Shaping a minibinder against a Tissierellia transcriptional repressor

How do you cover a patch of oily side chains when charged and polar groups sit right beside it? That is the problem at this largely helical site on a transcriptional repressor from a Tissierellia bacterium, where leucines and isoleucines lie among arginine, lysine and glutamate.

Here is the target: MPLAQADILEALRWSGYKLTGPRLRVIKALIINHDKHLTVEELYDDINREDPPIGLATVYRTLNLLYELAVVTKLELGDGFDRYELADSSDHQHHHLLCSRCGSIIEVKEDFLDELEERLQRDYGFHVTGHHVKFYGLCQACYRK

And here is our starting binder, 73 residues long: DEEYEDDEEENRRLFAEIMILLLERYREEEKDRGNPEVVERIERMIEMVRELPGGDEEAFEEIVDEVLELFRQ

Predicted starting complex, target first:
């Protein structure tokens, strides 16, 4: 998935040169760990491997700010843990496949829903501006068991 | 946390690191698409960001504009 690089950088610029060092560290860690789908606490642990440490509350406040700026979206996997990820471009949506046996998460980078969205507009007059799709099942390893 | 005094030069350095990370991801995407001319432009931009002189806010802003233009092409 191409990140919305221009939107991310523009939001950083507008928030601006008022972004604190701790907030920039949160953003950096989000970019580095984009493909790992870390929980907020895992992200917090990753950030705090470097000094100076930042508080968990600062991480959450930064993520909420980025969410309000549409730089991040909330990723809900149904496991009770908070996750955020950088926003995708509107040209590409991705989906998550969740193994109900081992809990593995597979990111599907293709957008399979363009045709469905066209049907929704055609048949119901509904203009889709976003979607979140989760699929539950068994990964290849678990299915063969 | 928010109580730390912001160092504008250090924050520009962190911002530059973020730009480089975003450029590196874009480079890998364009390599996968087989666009070597775009890859070359991205690599030149990474070098420009790495060579930014400290304390020159105008040069920093110009580079941010150029990176944004590259992303929007």

The binder meets the target with its second and fourth helices. Each mutant carries one or two swaps in the binder and is compared with the baseline, the best design so far. Every structure and outcome here is a computed prediction, untested by experiment.

1. We begin with Arg72 to Tyr. The predicted change in binding: essentially none. On the fourth helix, arginine touches target Ala6 and forms a salt bridge with target Glu10. Tyrosine keeps the first contact and offers the glutamate a hydrogen bond, which may be a fair substitute. The starting design remains the baseline.

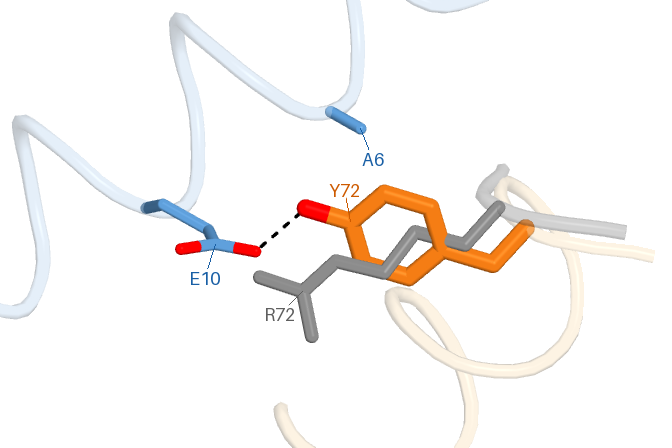
Arg72 to Tyr, with the old side chain in gray, the new one in orange, and target Ala6 and Glu10 in blue. These views use one predicted model apiece and draw its polar contacts as dashes; some don't hold up in repeat predictions, and the text doesn't count them.

2. Against the baseline, Arg25 to Met with Arg72 to Lys raises predicted affinity. On the second helix, methionine stays against target His34 but gives up target Leu3 and a salt bridge to target Asp35. Lysine keeps the bridge to target Glu10, and binder Tyr26 picks up target Pro2. These contacts don't readily explain the gain, and neither swap can take sole credit. Both go forward.

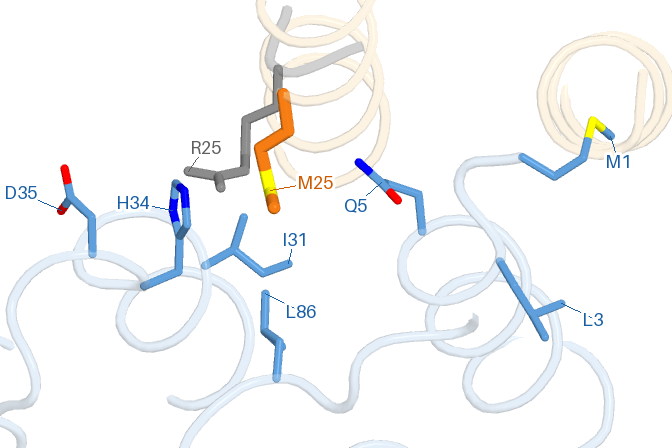
Arg25 to Met, with target residues including Leu3, His34 and Asp35.

3. In the mutant Asn11 to Arg with Val64 to Met, modelled binding is enhanced. Before and after, binder position 11 rests on target Leu24, and binder position 64, on the fourth helix, meets target Leu9 and Arg13. Perhaps longer side chains cover the same partners more fully. Both swaps join the baseline.

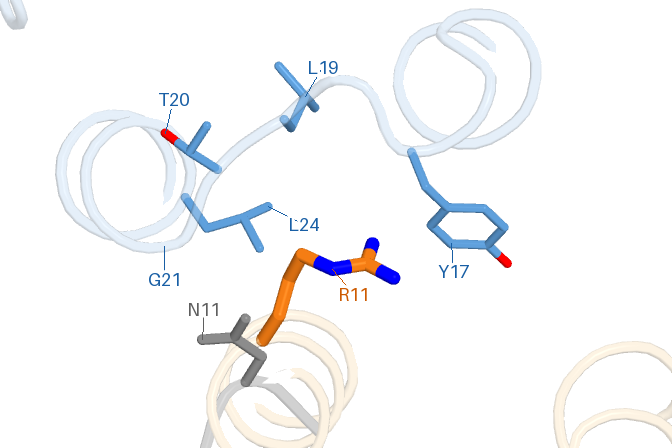
Asn11 to Arg, near target Tyr17, Leu19, Thr20, Gly21 and Leu24.

4. What happens to predicted binding with Leu14 to Tyr and Leu21 to Pro is that it goes down sharply. The first leucine covers target Gly21, Leu24 and Arg25, and the second covers target Ile32. The mutant cannot be placed reliably, so its contacts are unknown. Proline may disrupt the second helix, though tyrosine's bulk could also matter. We keep both leucines.

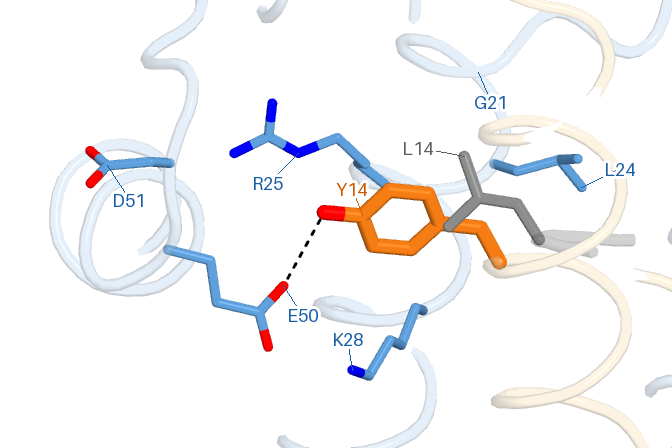
Leu14 to Tyr, with target residues including Gly21, Leu24 and Arg25.

5. If the binder takes Arg11 to Met and Gln73 to Met, its complex is expected to form less readily. Binder Met11 retains target Leu24 and adds target Thr20, while the binder's last residue only grazes target Met1 either way. Losing the charged tip at position 11 may be the cost, but that swap isn't isolated. Neither is kept.

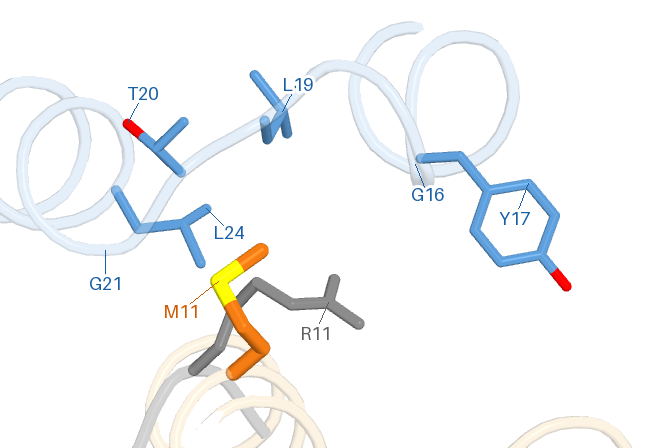
Arg11 to Met, with target residues including Leu19, Thr20 and Leu24.

6. For Arg11 to His with Glu29 to Trp, we expect binding to fall. Histidine stays on target Leu24 and hydrogen-bonds to the backbone of target Gly16 and Leu19. Farther along the second helix, tryptophan trades glutamate's hydrogen bond with target Gln5 for contact with target Met1 and Pro2. The new contacts apparently fail to repay the lost bond or charges, and the baseline stands.

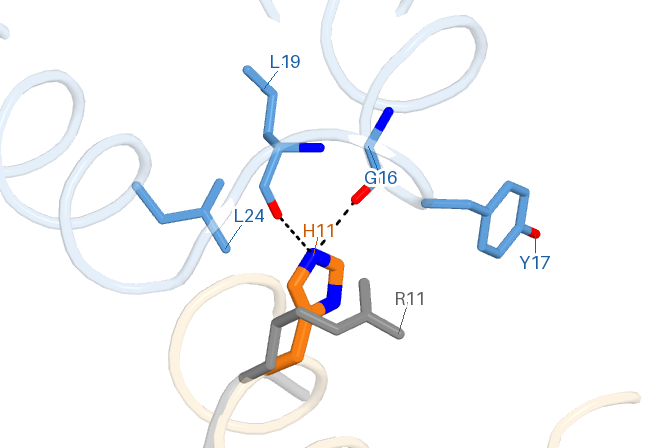
Arg11 to His, beside target Gly16, Tyr17, Leu19 and Leu24.

7. Now Phe71 to Leu. The computed change in binding: an increase. Both side chains sit on the fourth helix against target Gln5, Ala6 and Leu9, so leucine probably fits that surface more comfortably than a rigid ring. Binder Leu68 also gains target Arg13 and binder Arg33 gains target Met1, while binder Lys72 leaves target Ala6. We carry this swap forward.

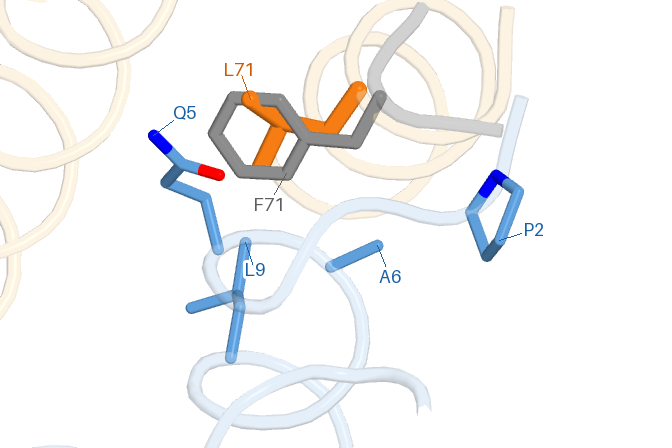
Phe71 to Leu, against target Pro2, Gln5, Ala6 and Leu9.

8. Relative to that baseline, Leu21 to Val keeps predicted affinity about level. Valine holds leucine's contact with target Ile32 and adds target Ile31, suggesting that a smaller hydrophobic group suffices here. Binder Arg33 lets go of target Met1 at no evident cost. We stay with leucine.

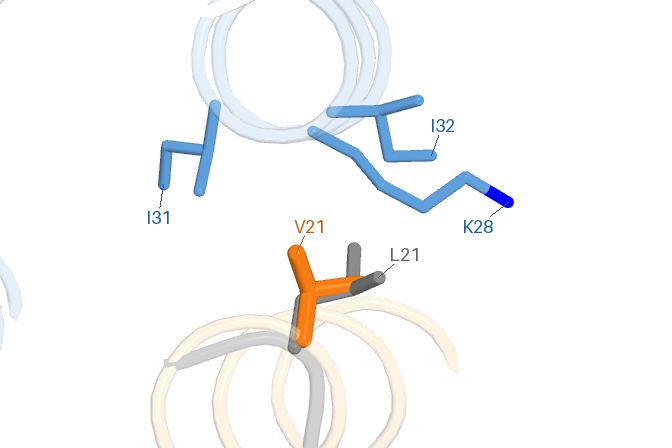
Leu21 to Val, beside target Lys28, Ile31 and Ile32.

9. In the mutant Arg44 to Ala, modelled binding is preserved. This position lies on the third helix, where neither side chain has a lasting contact with the target, which probably explains the indifference. The baseline is unchanged.

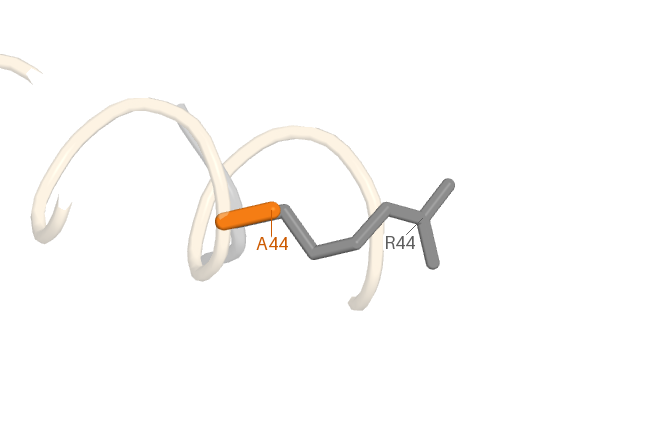
Arg44 to Ala, with no target residue near enough to draw.

10. With Leu14 to Val and Phe15 to Ile, predicted binding goes down. Valine retains target Leu24 but misses target Gly21 and Arg25. Phenylalanine lies on target Leu9 and Leu12, whereas isoleucine only brushes that Leu9, which binder Leu71 also loses. Both replacements seem too short, and branching near the backbone tends to suit helices less well. We take neither.

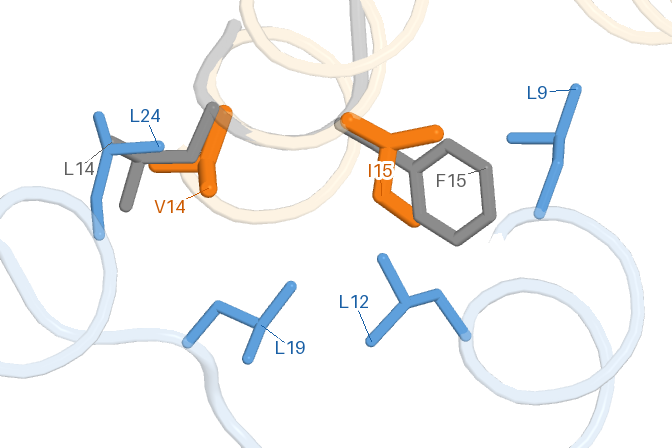
Leu14 to Val and Phe15 to Ile, with the old binder overlaid on the new pose, near target Leu9, Leu12, Leu19 and Leu24.

11. If the binder takes Arg11 to Lys, its complex is predicted to form about as readily. In the current baseline, arginine touches target Leu24 and hydrogen-bonds to the backbone of target Gly16 and Leu19. Lysine keeps all but the glycine bond and adds target Thr20. A long chain with a positive tip seems to serve in either form. Arginine stays.

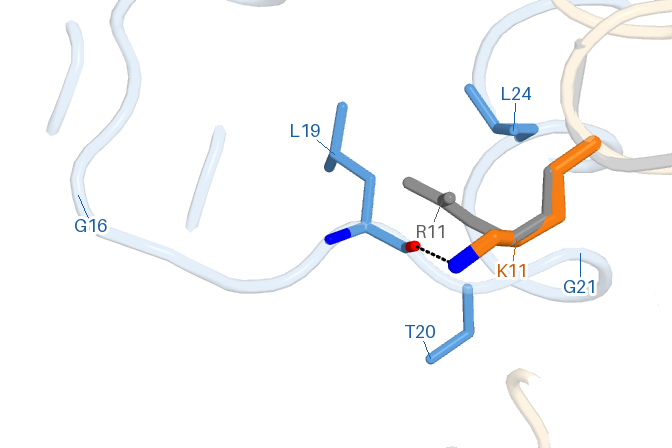
Arg11 to Lys, near target Gly16, Leu19, Thr20, Gly21 and Leu24.

12. For Phe15 to Gln with Arg33 to Tyr, binding is expected to fall. Glutamine leaves target Leu9 and Leu12 for target Leu24, and tyrosine loses target Met1. Binder Met25 and Glu29 also release target Gln5, and binder Leu68 releases target Arg13. Since the methionine contact has been lost harmlessly before, removing the hydrophobic ring is the likelier cause. Both swaps are dropped.

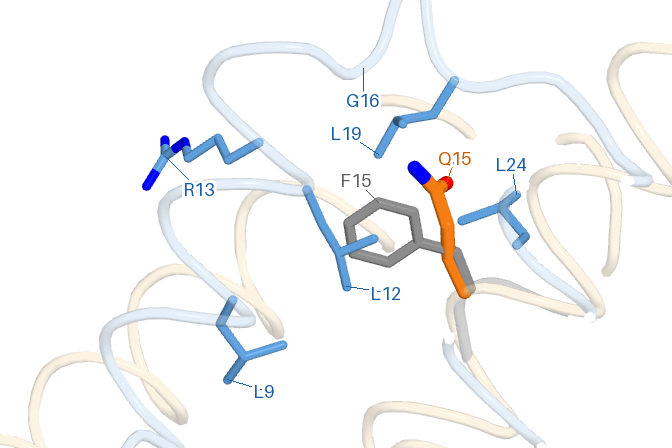
Phe15 to Gln, with target residues including Leu9, Leu12 and Leu24.

13. Take Glu29 to Val with Lys72 to Leu. The predicted change in binding: a large decrease. Valine touches target Pro2 in place of the hydrogen bond to target Gln5, and leucine cannot form the salt bridge to target Glu10. Binder Phe15 and Met19 also come off target Leu9. The polar links may help position the oily core, though we can't separate their roles. We retain both original residues.

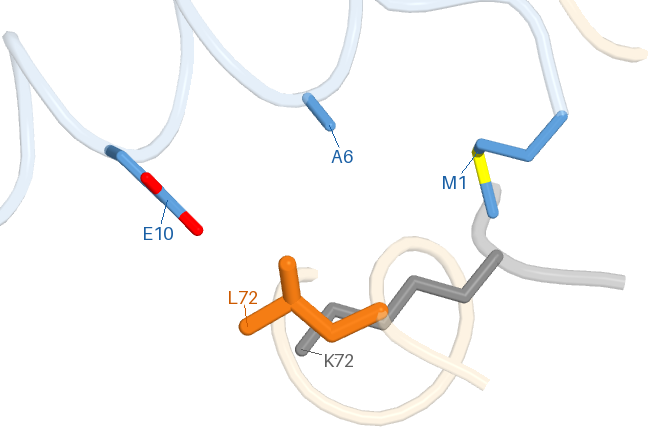
Lys72 to Leu, near target Met1, Ala6 and Glu10.

14. Against the baseline, Val67 to Ser greatly lowers predicted affinity. Valine reaches from the fourth helix to target Leu9, while small, polar serine finds no stable partner. Binder Phe15 moves from that leucine to target Leu19, and binder Arg11 loses its backbone hydrogen bonds. One small hydrophobic residue appears to support much of the interface, and we keep it.

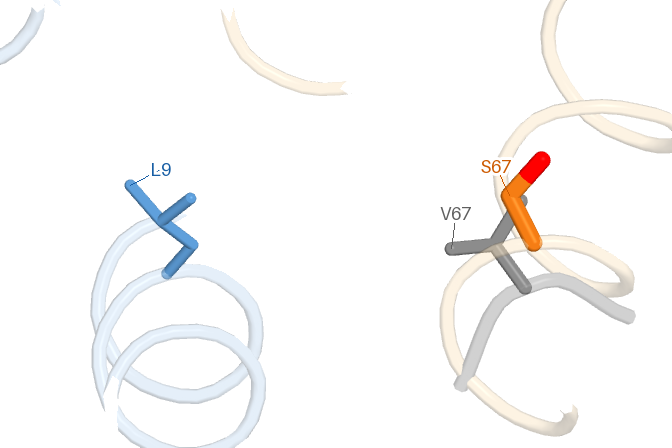
Val67 to Ser, beside target Leu9.

15. In the mutant Leu22 to Tyr, modelled binding is greatly diminished. Either side chain, projecting from the second helix, touches target Gln5, Ile8, Leu9 and Ile31. Yet binder Arg11 loses its backbone hydrogen bonds and binder Phe15 loses target Leu9. Despite some new contacts elsewhere, the larger ring probably shifts how the binder sits. Leucine stays.

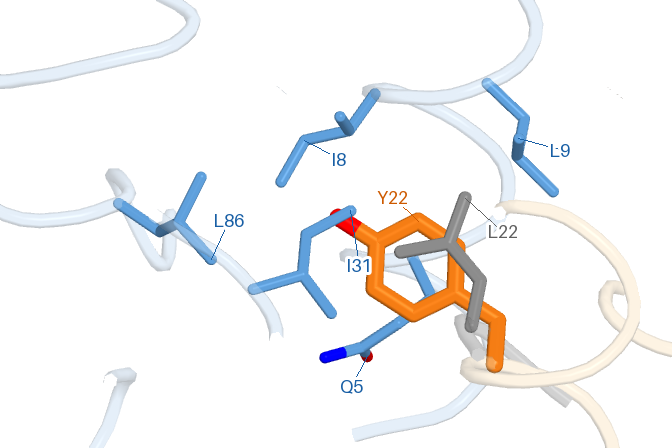
Leu22 to Tyr, among target Gln5, Ile8, Leu9, Ile31 and Leu86.

16. What happens to computed binding with Leu71 to Val is that it goes down. Valine still meets target Gln5 and Ala6 but misses target Leu9, as binder Phe15 and Val67 now do too. With leucine also ahead of phenylalanine, this position seems to prefer an intermediate size. The baseline holds.

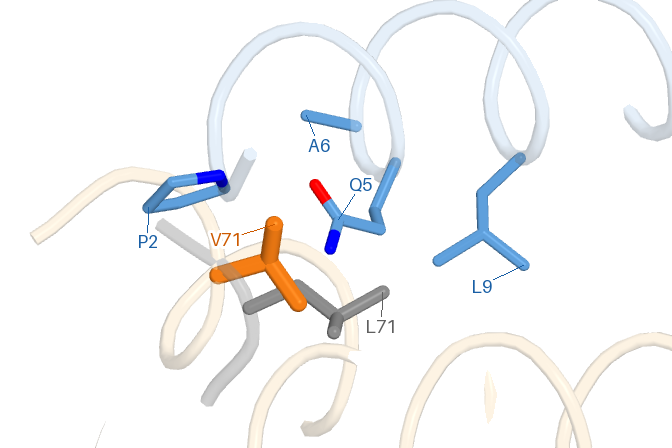
Leu71 to Val, near target Pro2, Gln5, Ala6 and Leu9.

17. If the binder takes Leu14 to Phe and Glu29 to Asp, its complex is expected to form less readily. Phenylalanine keeps only target Leu24 of leucine's partners, and binder Ile18 loses that same residue. Aspartate has glutamate's charge but scarcely reaches target Gln5, and the hydrogen bond goes. Poor shape, short reach or both may be responsible. Neither swap advances.

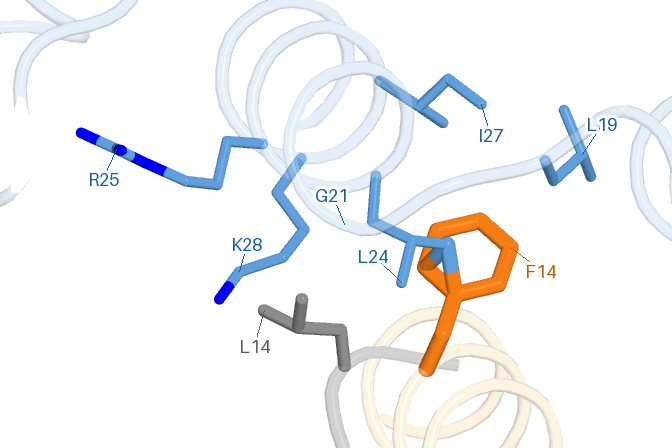
Leu14 to Phe, with target residues including Gly21, Leu24 and Arg25.

18. For Leu21 to Met with Lys72 to Arg, we expect binding to fall. Methionine extends leucine's contact with target Ile32 to target Lys28 and Ile31, and arginine preserves the salt bridge to target Glu10. The contacts offer no clear reason for the decline. We leave the baseline alone.

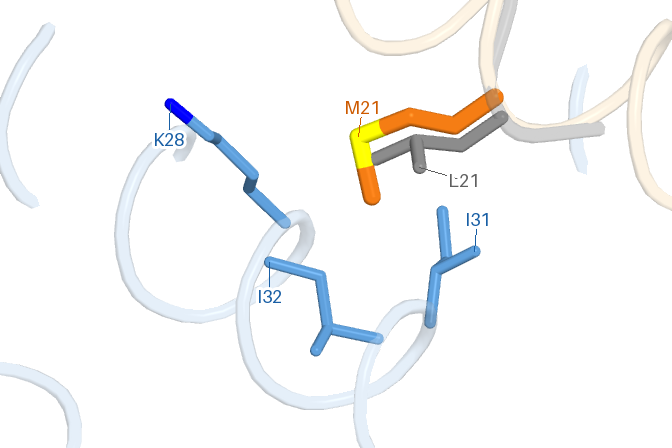
Leu21 to Met, beside target Lys28, Ile31 and Ile32.

19. Consider Glu30 to Asp with Leu71 to Tyr. The predicted change in binding: a large decrease. Binder position 30 loses only a glancing touch on target Met1. Tyrosine keeps target Gln5, Ala6 and Leu9, but binder Phe15 and Met19 lose that leucine. Crowding by the ring would fit the other results at position 71, although the swaps come together. Neither is adopted.

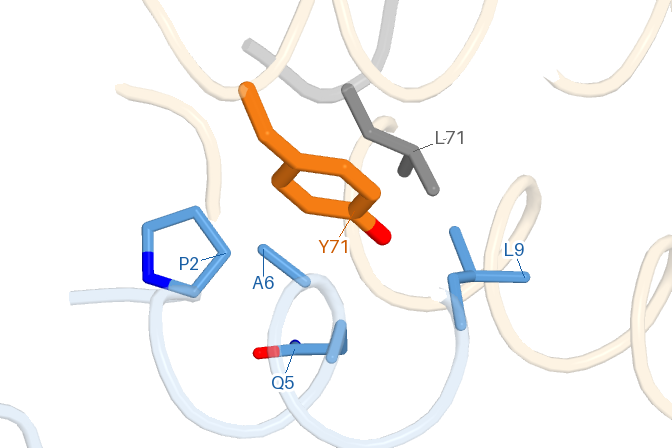
Leu71 to Tyr, against target Pro2, Gln5, Ala6 and Leu9.

The best design overall is mutant 7, which carries Asn11 to Arg, Arg25 to Met, Val64 to Met, Phe71 to Leu and Arg72 to Lys. It is predicted to bind far better than the start, with a confidently modelled interface.

Its sequence is: DEEYEDDEEERRRLFAEIMILLLEMYREEEKDRGNPEVVERIERMIEMVRELPGGDEEAFEEIMDEVLELLKQ

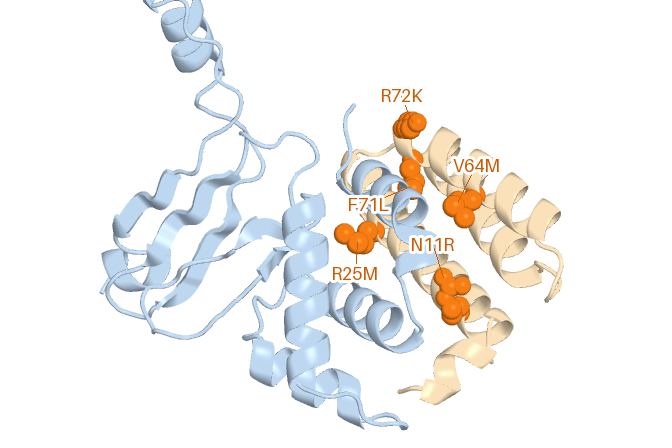
The whole final complex, with the target pale blue, the binder pale orange and the side chains changed from the start as orange spheres.

So what does this target want? The predictions favor a closely fitted hydrophobic cluster around target Leu9, built from binder Phe15, Met19, Leu22, Val67, Leu68 and Leu71. Single swaps give the clearest guidance: leucine over tyrosine at 22, valine over serine at 67, and leucine over phenylalanine or valine at 71. Beside this cluster, binder Leu14 and Ile18 cover target Leu24, and binder position 21 accepts leucine or valine. Binder Met25 and Met64 belong to favorable pairs, with their separate effects unknown.

Around the edge, the predictions favor polar side chains with reach: arginine or lysine at binder position 11 for the target backbone, glutamate at 29 for target Gln5, and a partner such as lysine at 72 for target Glu10. Much of that evidence comes from paired swaps. Salt bridges from binder Glu17 to target Lys28, and from binder Glu61 and Asp65 to target Arg13, complete the rim, though no swap tests them.

The predictions argue against proline within a contact helix, oily replacements for those polar links, and core residues that are too bulky, too short or too polar. Above all, they favor side chains that fit their own spot while leaving their neighbours seated on target Leu9.